Biochemist: The target is a DUF4404 domain-containing protein from Gammaproteobacteria, with this sequence: MLPKEKIKGLISELHEKLSATDSSPEQDLLMAQLQAQLDSWEGPKPANGDIKDVVQELLEELEEKHPKAARVMLEILESLGHLGL

The starting binder is a 93-residue minibinder: MELVRLFERKVDAYLERLEEIAEGNEEARRRARRLERILRREVRVAFEIYNGDLSEEEKARYLLAQLEALDRIKEYIEEIVEEERERRRRRRS

Backbone model:
């Protein structure tokens, strides 16, 4: 499985885990940015580190409130690390 | 490019508002810097989506959802500014 395909699945799972909860405006913007970065990802690696930065900022926002979502975010960061991010 | 210019104008106004609290409470300053990074990224991402290969329908959905989130961000920024004003009234900065 390509790392991009794994990351797509993890992002989909993240959306699911967060869909039933109230969200802050900051969370909403970050989730939309994350999806946009994924949608615009061409080639084997993301063009820049924005996708990693967005995930890290989501983790900071949600780590305590959403521990299951936080674990998905950590998996995303690990997979991005395998791409050299 | 009409929606992207709207994003730019809103972001510029929000960044100006956030500068008013940059020297305030450390927590407020940290939140303002985080929001600044998010807002500047929003402009870059909006340009990338607008110029990219997504369908016009997909572009419109993204940009409209982001505009709604940005409007909520305005309210959030004003809360941060008000919190900093109250802190300053109780203590010297």
């Amino acid at each position: 499985m390509l790392p991009k395909e794994k990351i797509k699945g993890l992002i989909s799972e993240l959306h699911e885990k967060l869909s039933a909860t109230d969200s802050s405006p900051e969370q909403d913007l970050l989730m939309a940015q994350l999806q946009a970065q994924l949608d615009s990802w061409e080639g084997p690696k993301p063009a820049n580190g924005d996708i990693k930065d967005v995930v890290q900022e989501l983790l900071e926002e949600l780590e305590e409130k959403h521990p299951k979502a936080a674990r998905v975010m950590l998996e995303i960061l690990e997979s991005l690390g395998h791409l050299g991010l | 490019m009409e929606l992207v210019r709207l994003f730019e104008r809103k972001v510029d106004a929000y960044l100006e508002r956030l500068e008013e609290i940059a020297e305030g409470n450390e927590e407020a300053r940290r939140r303002a810097r985080r929001l600044e990074r998010i807002l500047r990224r929003e402009v870059r991402v909006a340009f990338e989506i607008y110029n990219g290969d997504l369908s016009e329908e997909e572009k419109a959905r993204y940009l409209l959802a982001q505009l709604e989130a940005l409007d909520r961000i305005k309210e959030y920024i004003e809360e941060i500014v008000e919190e900093e004003r109250e802190r300053r009234r109780r203590r010297r900065s």

Where do they meet?

Structural biologist: The binder's second and third helices lie against a mostly helical site. There the target offers nonpolar Pro25, Leu29, Leu30 and Val54, polar Gln33, Gln37 and Asn48, and acidic Glu26, Asp50, Asp53, Glu57, Glu60 and Glu61. All structures and outcomes here come from computation, not from experimental measurement.

Biochemist: Binder Ile38 rests against target Glu26, Leu29 and Leu30, with a backbone hydrogen bond to Gln33. What does p.Ile38Leu do?

Structural biologist: Predicted binding is greatly reduced, and the candidate has no reliable placement on the target. Leucine is similarly greasy but branches farther from the backbone, so shape probably matters here.

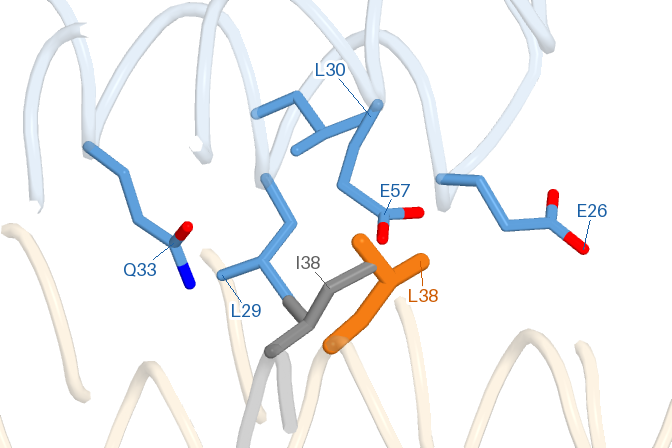
The site of p.Ile38Leu near target Leu29 and Leu30, with the old side chain gray, the new one orange and target residues blue. Only one of the repeated predictions is pictured each time, with dashes for its possible hydrogen bonds; the text counts only contacts that most of the models share.

Biochemist: Binder Arg41 hydrogen-bonds to target Gln33, lies against Asp50 and Val54, and forms a salt bridge with Glu57. What about p.Arg41His?

Structural biologist: It is predicted to bind far worse, with no dependable binding mode. Shorter and mostly neutral, histidine probably cannot span those partners.

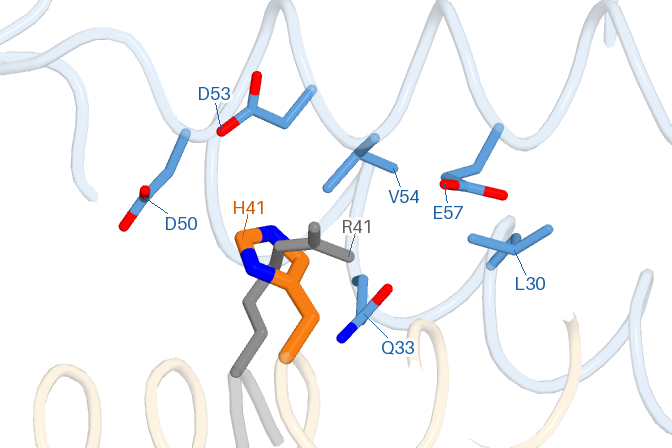
Mutation p.Arg41His, with target Gln33, Asp50, Val54 and Glu57.

Biochemist: And p.Ile49Tyr, where the binder's isoleucine sits against target Ala36?

Structural biologist: Predicted binding is essentially unchanged. Tyrosine only grazes Ala36, suggesting that this contact contributes little. The starting design remains the running best.

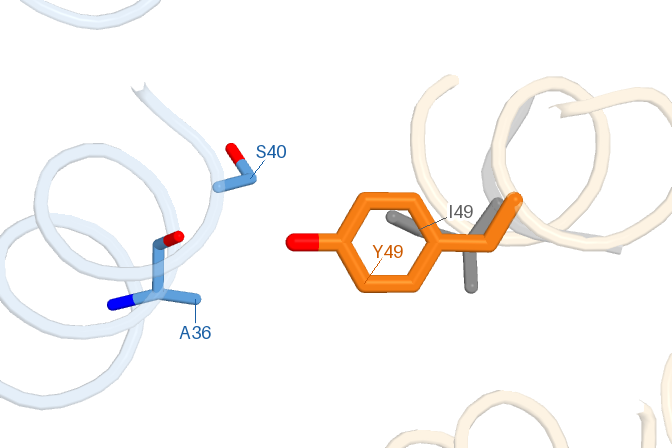
Mutation p.Ile49Tyr near target Ala36 and Ser40, with the old binder laid onto the new pose.

Biochemist: Binder Arg34 forms salt bridges with target Glu26 and Glu61 and hydrogen-bonds to the Glu57 backbone. How does p.Arg34Tyr fare?

Structural biologist: It underperforms in silico, and its placement is uncertain. A neutral ring presumably cannot replace a positive charge among these glutamates.

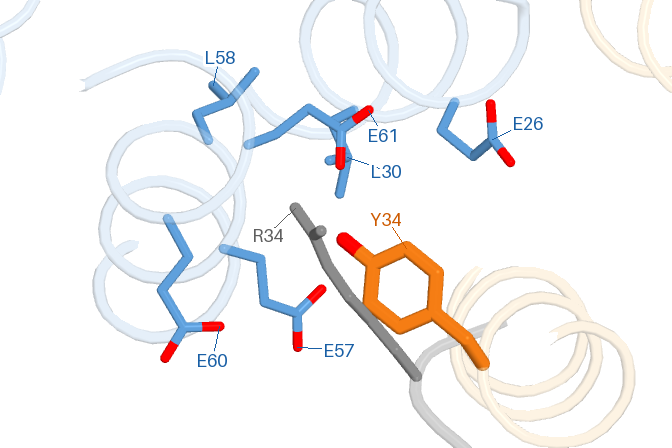
Mutation p.Arg34Tyr, with target Glu26, Glu57, Glu60 and Glu61.

Biochemist: Binder Glu48 just brushes target Gln37. What happens with p.Glu48Gln?

Structural biologist: Predicted binding is improved, and this becomes the running best. Gln48 hydrogen-bonds to Gln37, while binder Arg37 gains a salt bridge with target Glu60 and binder Arg34 loses its packing against Glu61. Shedding a negative charge beside an acidic surface plausibly helps.

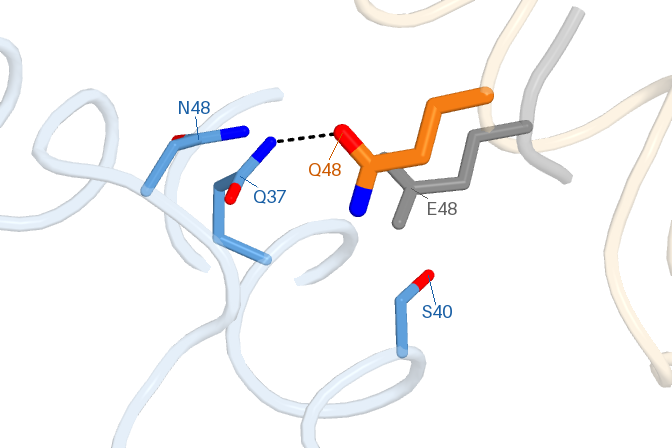
Mutation p.Glu48Gln, with target Gln37, Ser40 and Asn48.

Biochemist: On that background, take p.Glu42Arg. The binder's glutamate hydrogen-bonds to target Gln33.

Structural biologist: That is predicted to be severely damaging, leaving no trustworthy arrangement of the complex. Gln33 may need an acceptor here, and arginine's side chain only donates hydrogen bonds.

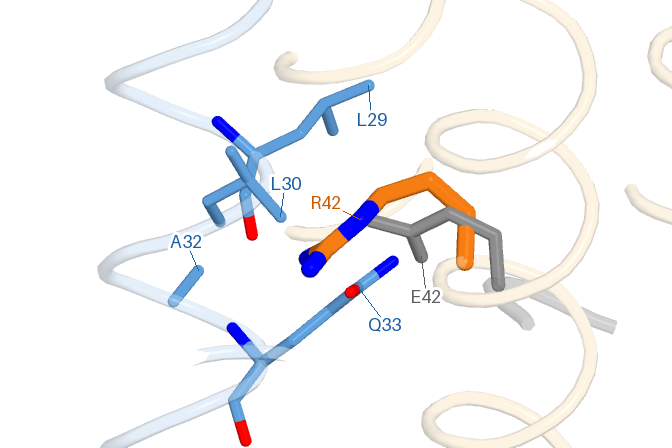
Mutation p.Glu42Arg near target Gln33, with the variant laid onto the earlier design's pose.

Biochemist: In the binder's third helix, Ala69 nestles against target Leu29. What about p.Ala69Met?

Structural biologist: The candidate is predicted to bind worse. Methionine touches both Asp28 and Leu29 of the target, but the bridge from binder Arg37 to Glu60 disappears. The extra bulk may nudge the helices out of position.

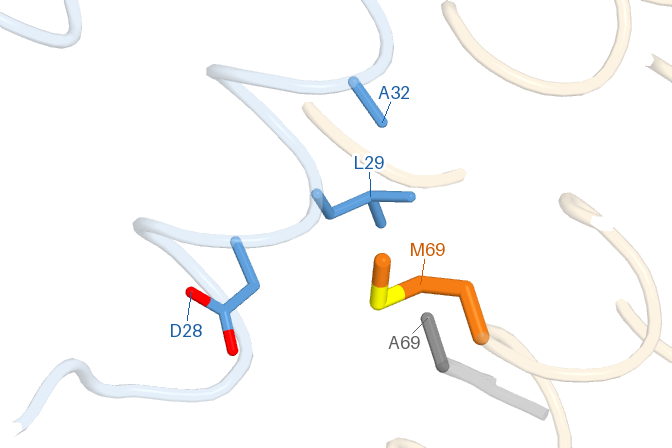
Mutation p.Ala69Met, with target Asp28, Leu29 and Ala32.

Biochemist: Farther along, binder Tyr76 leans on target Pro25 and Glu26. What comes of p.Tyr76Val?

Structural biologist: It outperforms the running best in silico by a wide margin and replaces it. Valine packs against Pro25 and Leu29, and the binder shifts. Its Arg30 and Arg31 gain salt bridges with target Glu61 and Glu26, respectively. Binder Leu35 and Ile38 leave Glu26, and Gln48 loses its hydrogen bond. The compact side chain probably allows a seating that pairs charges better.

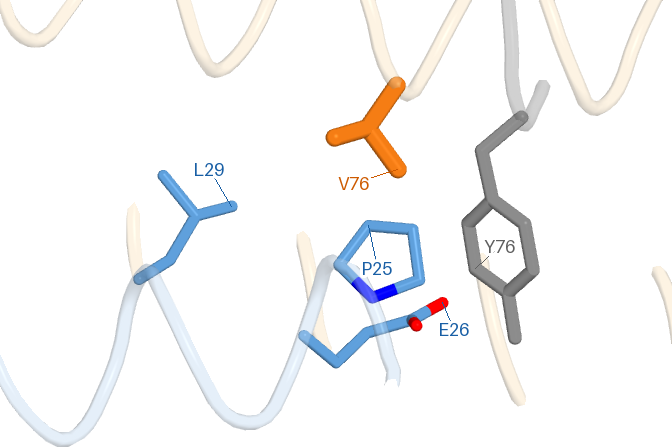
Mutation p.Tyr76Val, with target Pro25, Glu26 and Leu29.

Biochemist: In this seating, binder Arg41 still contacts target Gln33, Asp50, Val54 and Glu57. How does p.Arg41Thr do?

Structural biologist: Predicted binding is reduced. Threonine reaches only Gln33, and although salt bridges rearrange elsewhere, they apparently do not compensate. As with histidine, the missing length and charge are the likely cause.

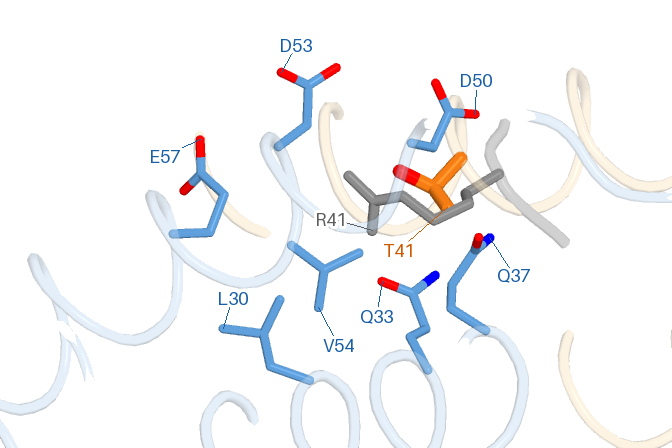
Mutation p.Arg41Thr, with target Gln33, Asp50, Val54 and Glu57.

Biochemist: Binder Arg34 now lies against target Glu26 and Glu57 and bridges to Glu60 and Glu61. And p.Arg34Lys?

Structural biologist: It is predicted to be tolerated, but the running best keeps arginine. Lysine retains the Glu61 bridge and touches Glu26, although the bridges from position 34 to Glu60 and from binder Arg30 to Glu61 go. A flexible, positive side chain seems sufficient.

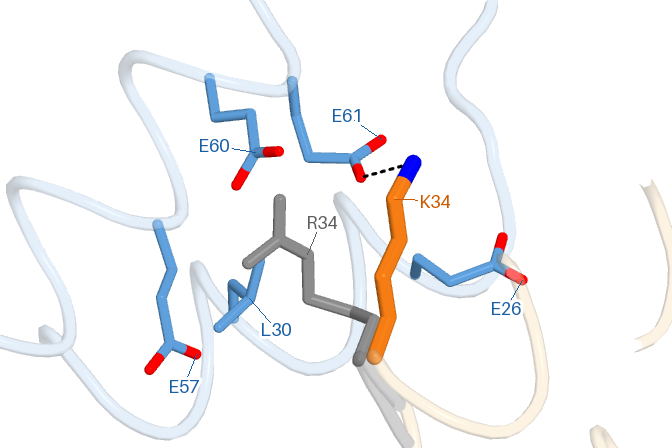
Mutation p.Arg34Lys, with target Glu26, Glu57, Glu60 and Glu61.

Biochemist: What does p.Glu42Asn do, given the binder glutamate's hydrogen bond to target Gln33?

Structural biologist: This candidate underperforms in silico. Asparagine hardly reaches Gln33, and binder Arg34 comes away from target Glu57. It can accept hydrogen bonds, but is probably too short.

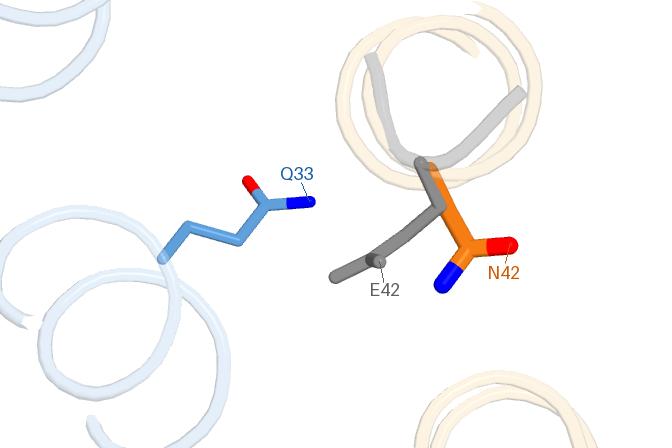
Mutation p.Glu42Asn, with target Gln33.

Biochemist: Binder Gln48 now only skims the target's Asn48. What about p.Gln48Arg?

Structural biologist: It is predicted to bind better and is carried forward as the running best. Arginine forms a salt bridge with target Asp50. The progression from negative to neutral to positive suggests that this position responds to the target's acidity.

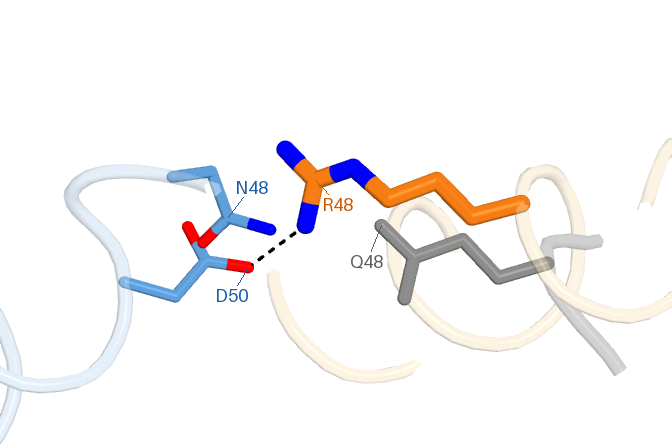
Mutation p.Gln48Arg, with target Asn48 and Asp50.

Biochemist: Binder Arg33 has no consistent contact with the target. How does p.Arg33Glu fare?

Structural biologist: It is predicted to be damaging. Glutamate makes no lasting contact either, yet binder Arg30 loses its bridge to target Glu61 and Arg34 loses touch with Glu57. Reversing the charge may weaken longer-range attraction to the acidic site.

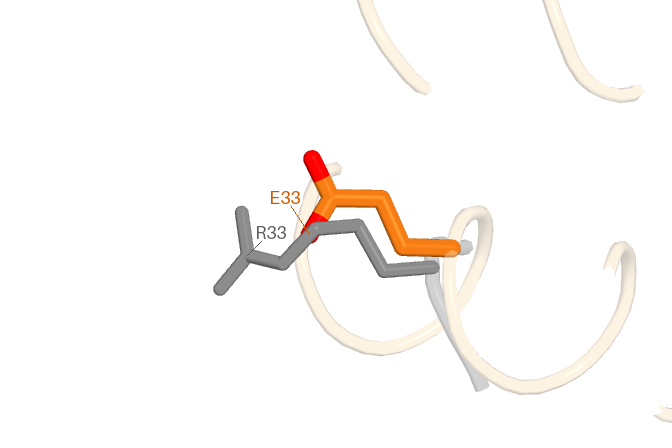
Mutation p.Arg33Glu, with no target residue close enough to be drawn.

Biochemist: And p.Glu79Leu, where the binder's glutamate grazes target Pro25?

Structural biologist: Predicted binding is sharply reduced, and no convincing placement emerges. So faint an original contact does not explain the loss.

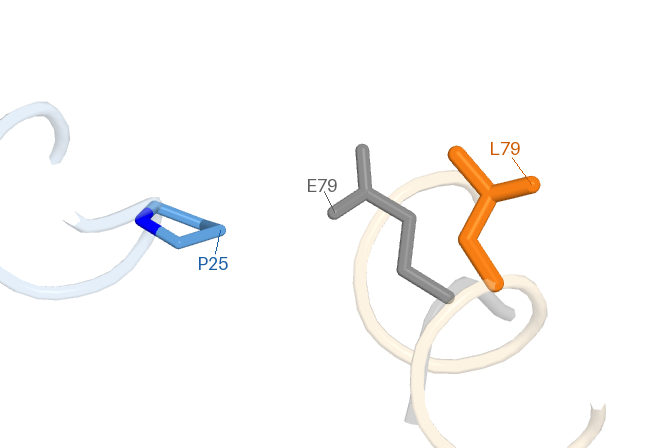
Mutation p.Glu79Leu near target Pro25, with the variant laid onto the earlier design's pose.

Biochemist: What does p.Arg34Tyr do on this background, where the binder's arginine bridges to target Glu60 and Glu61?

Structural biologist: It is predicted to bind far worse, again without a reliable pose. Since lysine is tolerated in the predictions, losing the charge or adding a rigid ring is the likely problem.

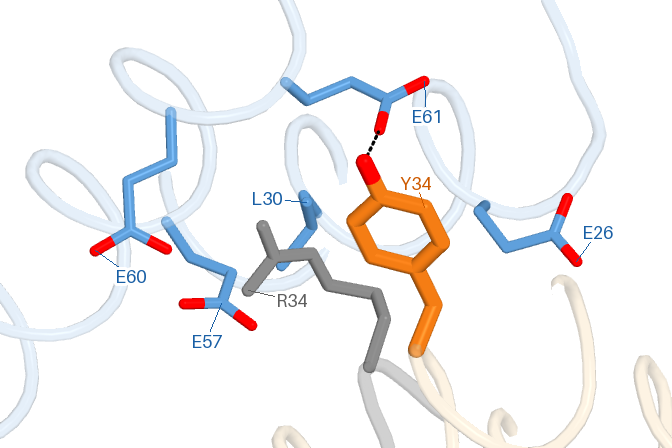
Mutation p.Arg34Tyr, with target Glu26, Glu57, Glu60 and Glu61.

Biochemist: Binder Arg72 makes only glancing contact with target Leu29. What happens with p.Arg72Ala?

Structural biologist: Predicted binding is about the same, and the mutation is not kept. Alanine also just brushes Leu29, so the long side chain seems dispensable in this seating.

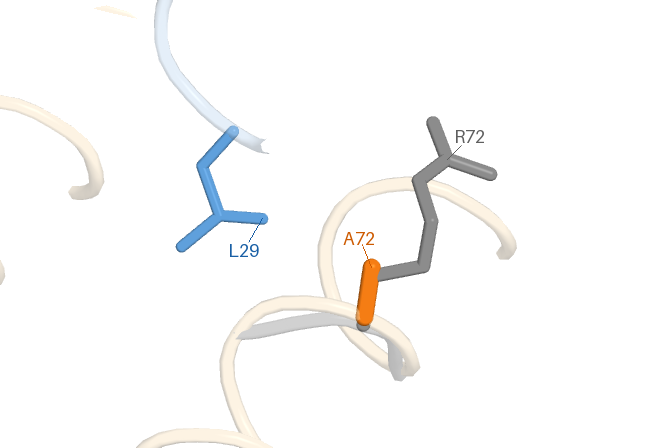
Mutation p.Arg72Ala, with target Leu29.

Biochemist: Asp12, in the binder's first helix, makes no regular contact with the target. What about p.Asp12Arg?

Structural biologist: It is predicted to be tolerated, with no gain, so aspartate stays. Arginine finds no partner either, and is probably too remote for its charge to matter.

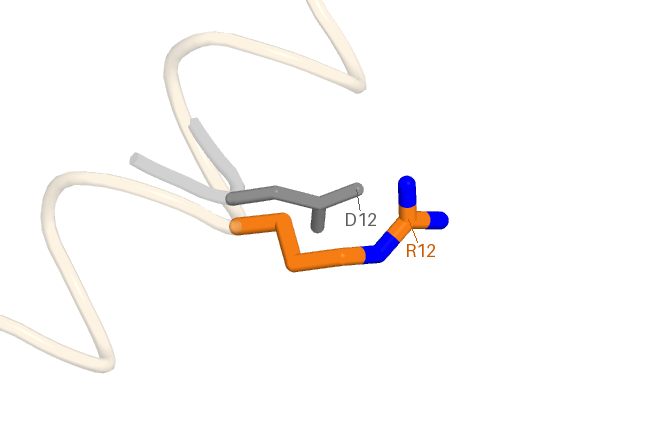
Mutation p.Asp12Arg, with no target residue close enough to be drawn.

Biochemist: Binder Glu42 still hydrogen-bonds to target Gln33. How does p.Glu42Asp do?

Structural biologist: It underperforms in silico. Aspartate keeps that bond, but binder Arg37 and Arg48 lose their bridges to target Glu60 and Asp50. Making the bond with a shorter side chain may pull the helix away from its other partners.

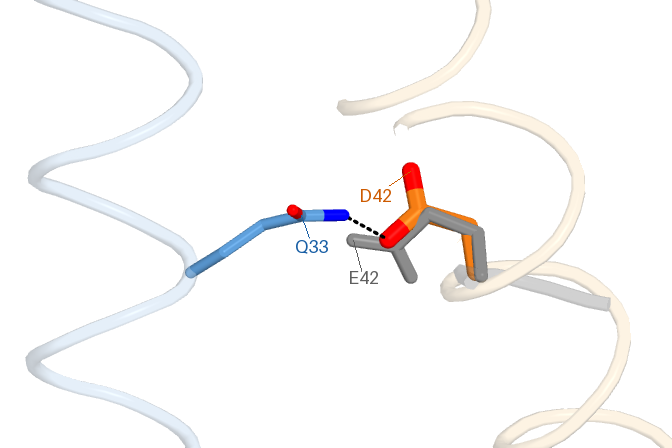
Mutation p.Glu42Asp, with target Gln33.

Biochemist: Which design comes out best overall?

Structural biologist: The one carrying p.Tyr76Val and p.Glu48Arg, the latter reached through glutamine. It is predicted to bind far better than the start, with a confidently modelled interface: MELVRLFERKVDAYLERLEEIAEGNEEARRRARRLERILRREVRVAFRIYNGDLSEEEKARYLLAQLEALDRIKEVIEEIVEEERERRRRRRS

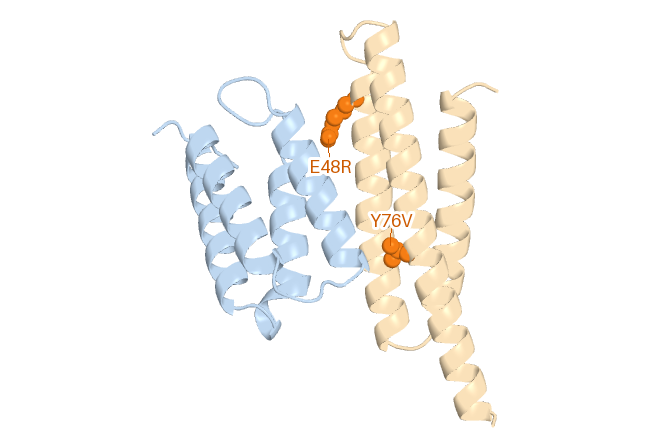
The whole final complex, with the target pale blue, the binder pale orange and side chains that differ from the start as orange spheres.

Biochemist: So what does this target want from a binder?

Structural biologist: The predictions favor a positive second helix facing the target's acidic residues. Binder Arg30, Arg31, Arg34 and Arg37 pair with target Glu26, Glu60 and Glu61, Arg41 with Glu57, and Arg44 and Arg48 with Asp50. Lysine also serves at 34, whereas 41 appears to need arginine's reach and charge. Binder position 42 is an exception, preferring full-length glutamate opposite target Gln33.

For the target's nonpolar patch of Pro25, Leu29 and Leu30, they favor compact, branched side chains: binder Ile38, Ile73 and Val76. They disfavor tyrosine at binder positions 34 and 76, methionine at 69, glutamate at 33 and 48, and leucine at 38 and 79.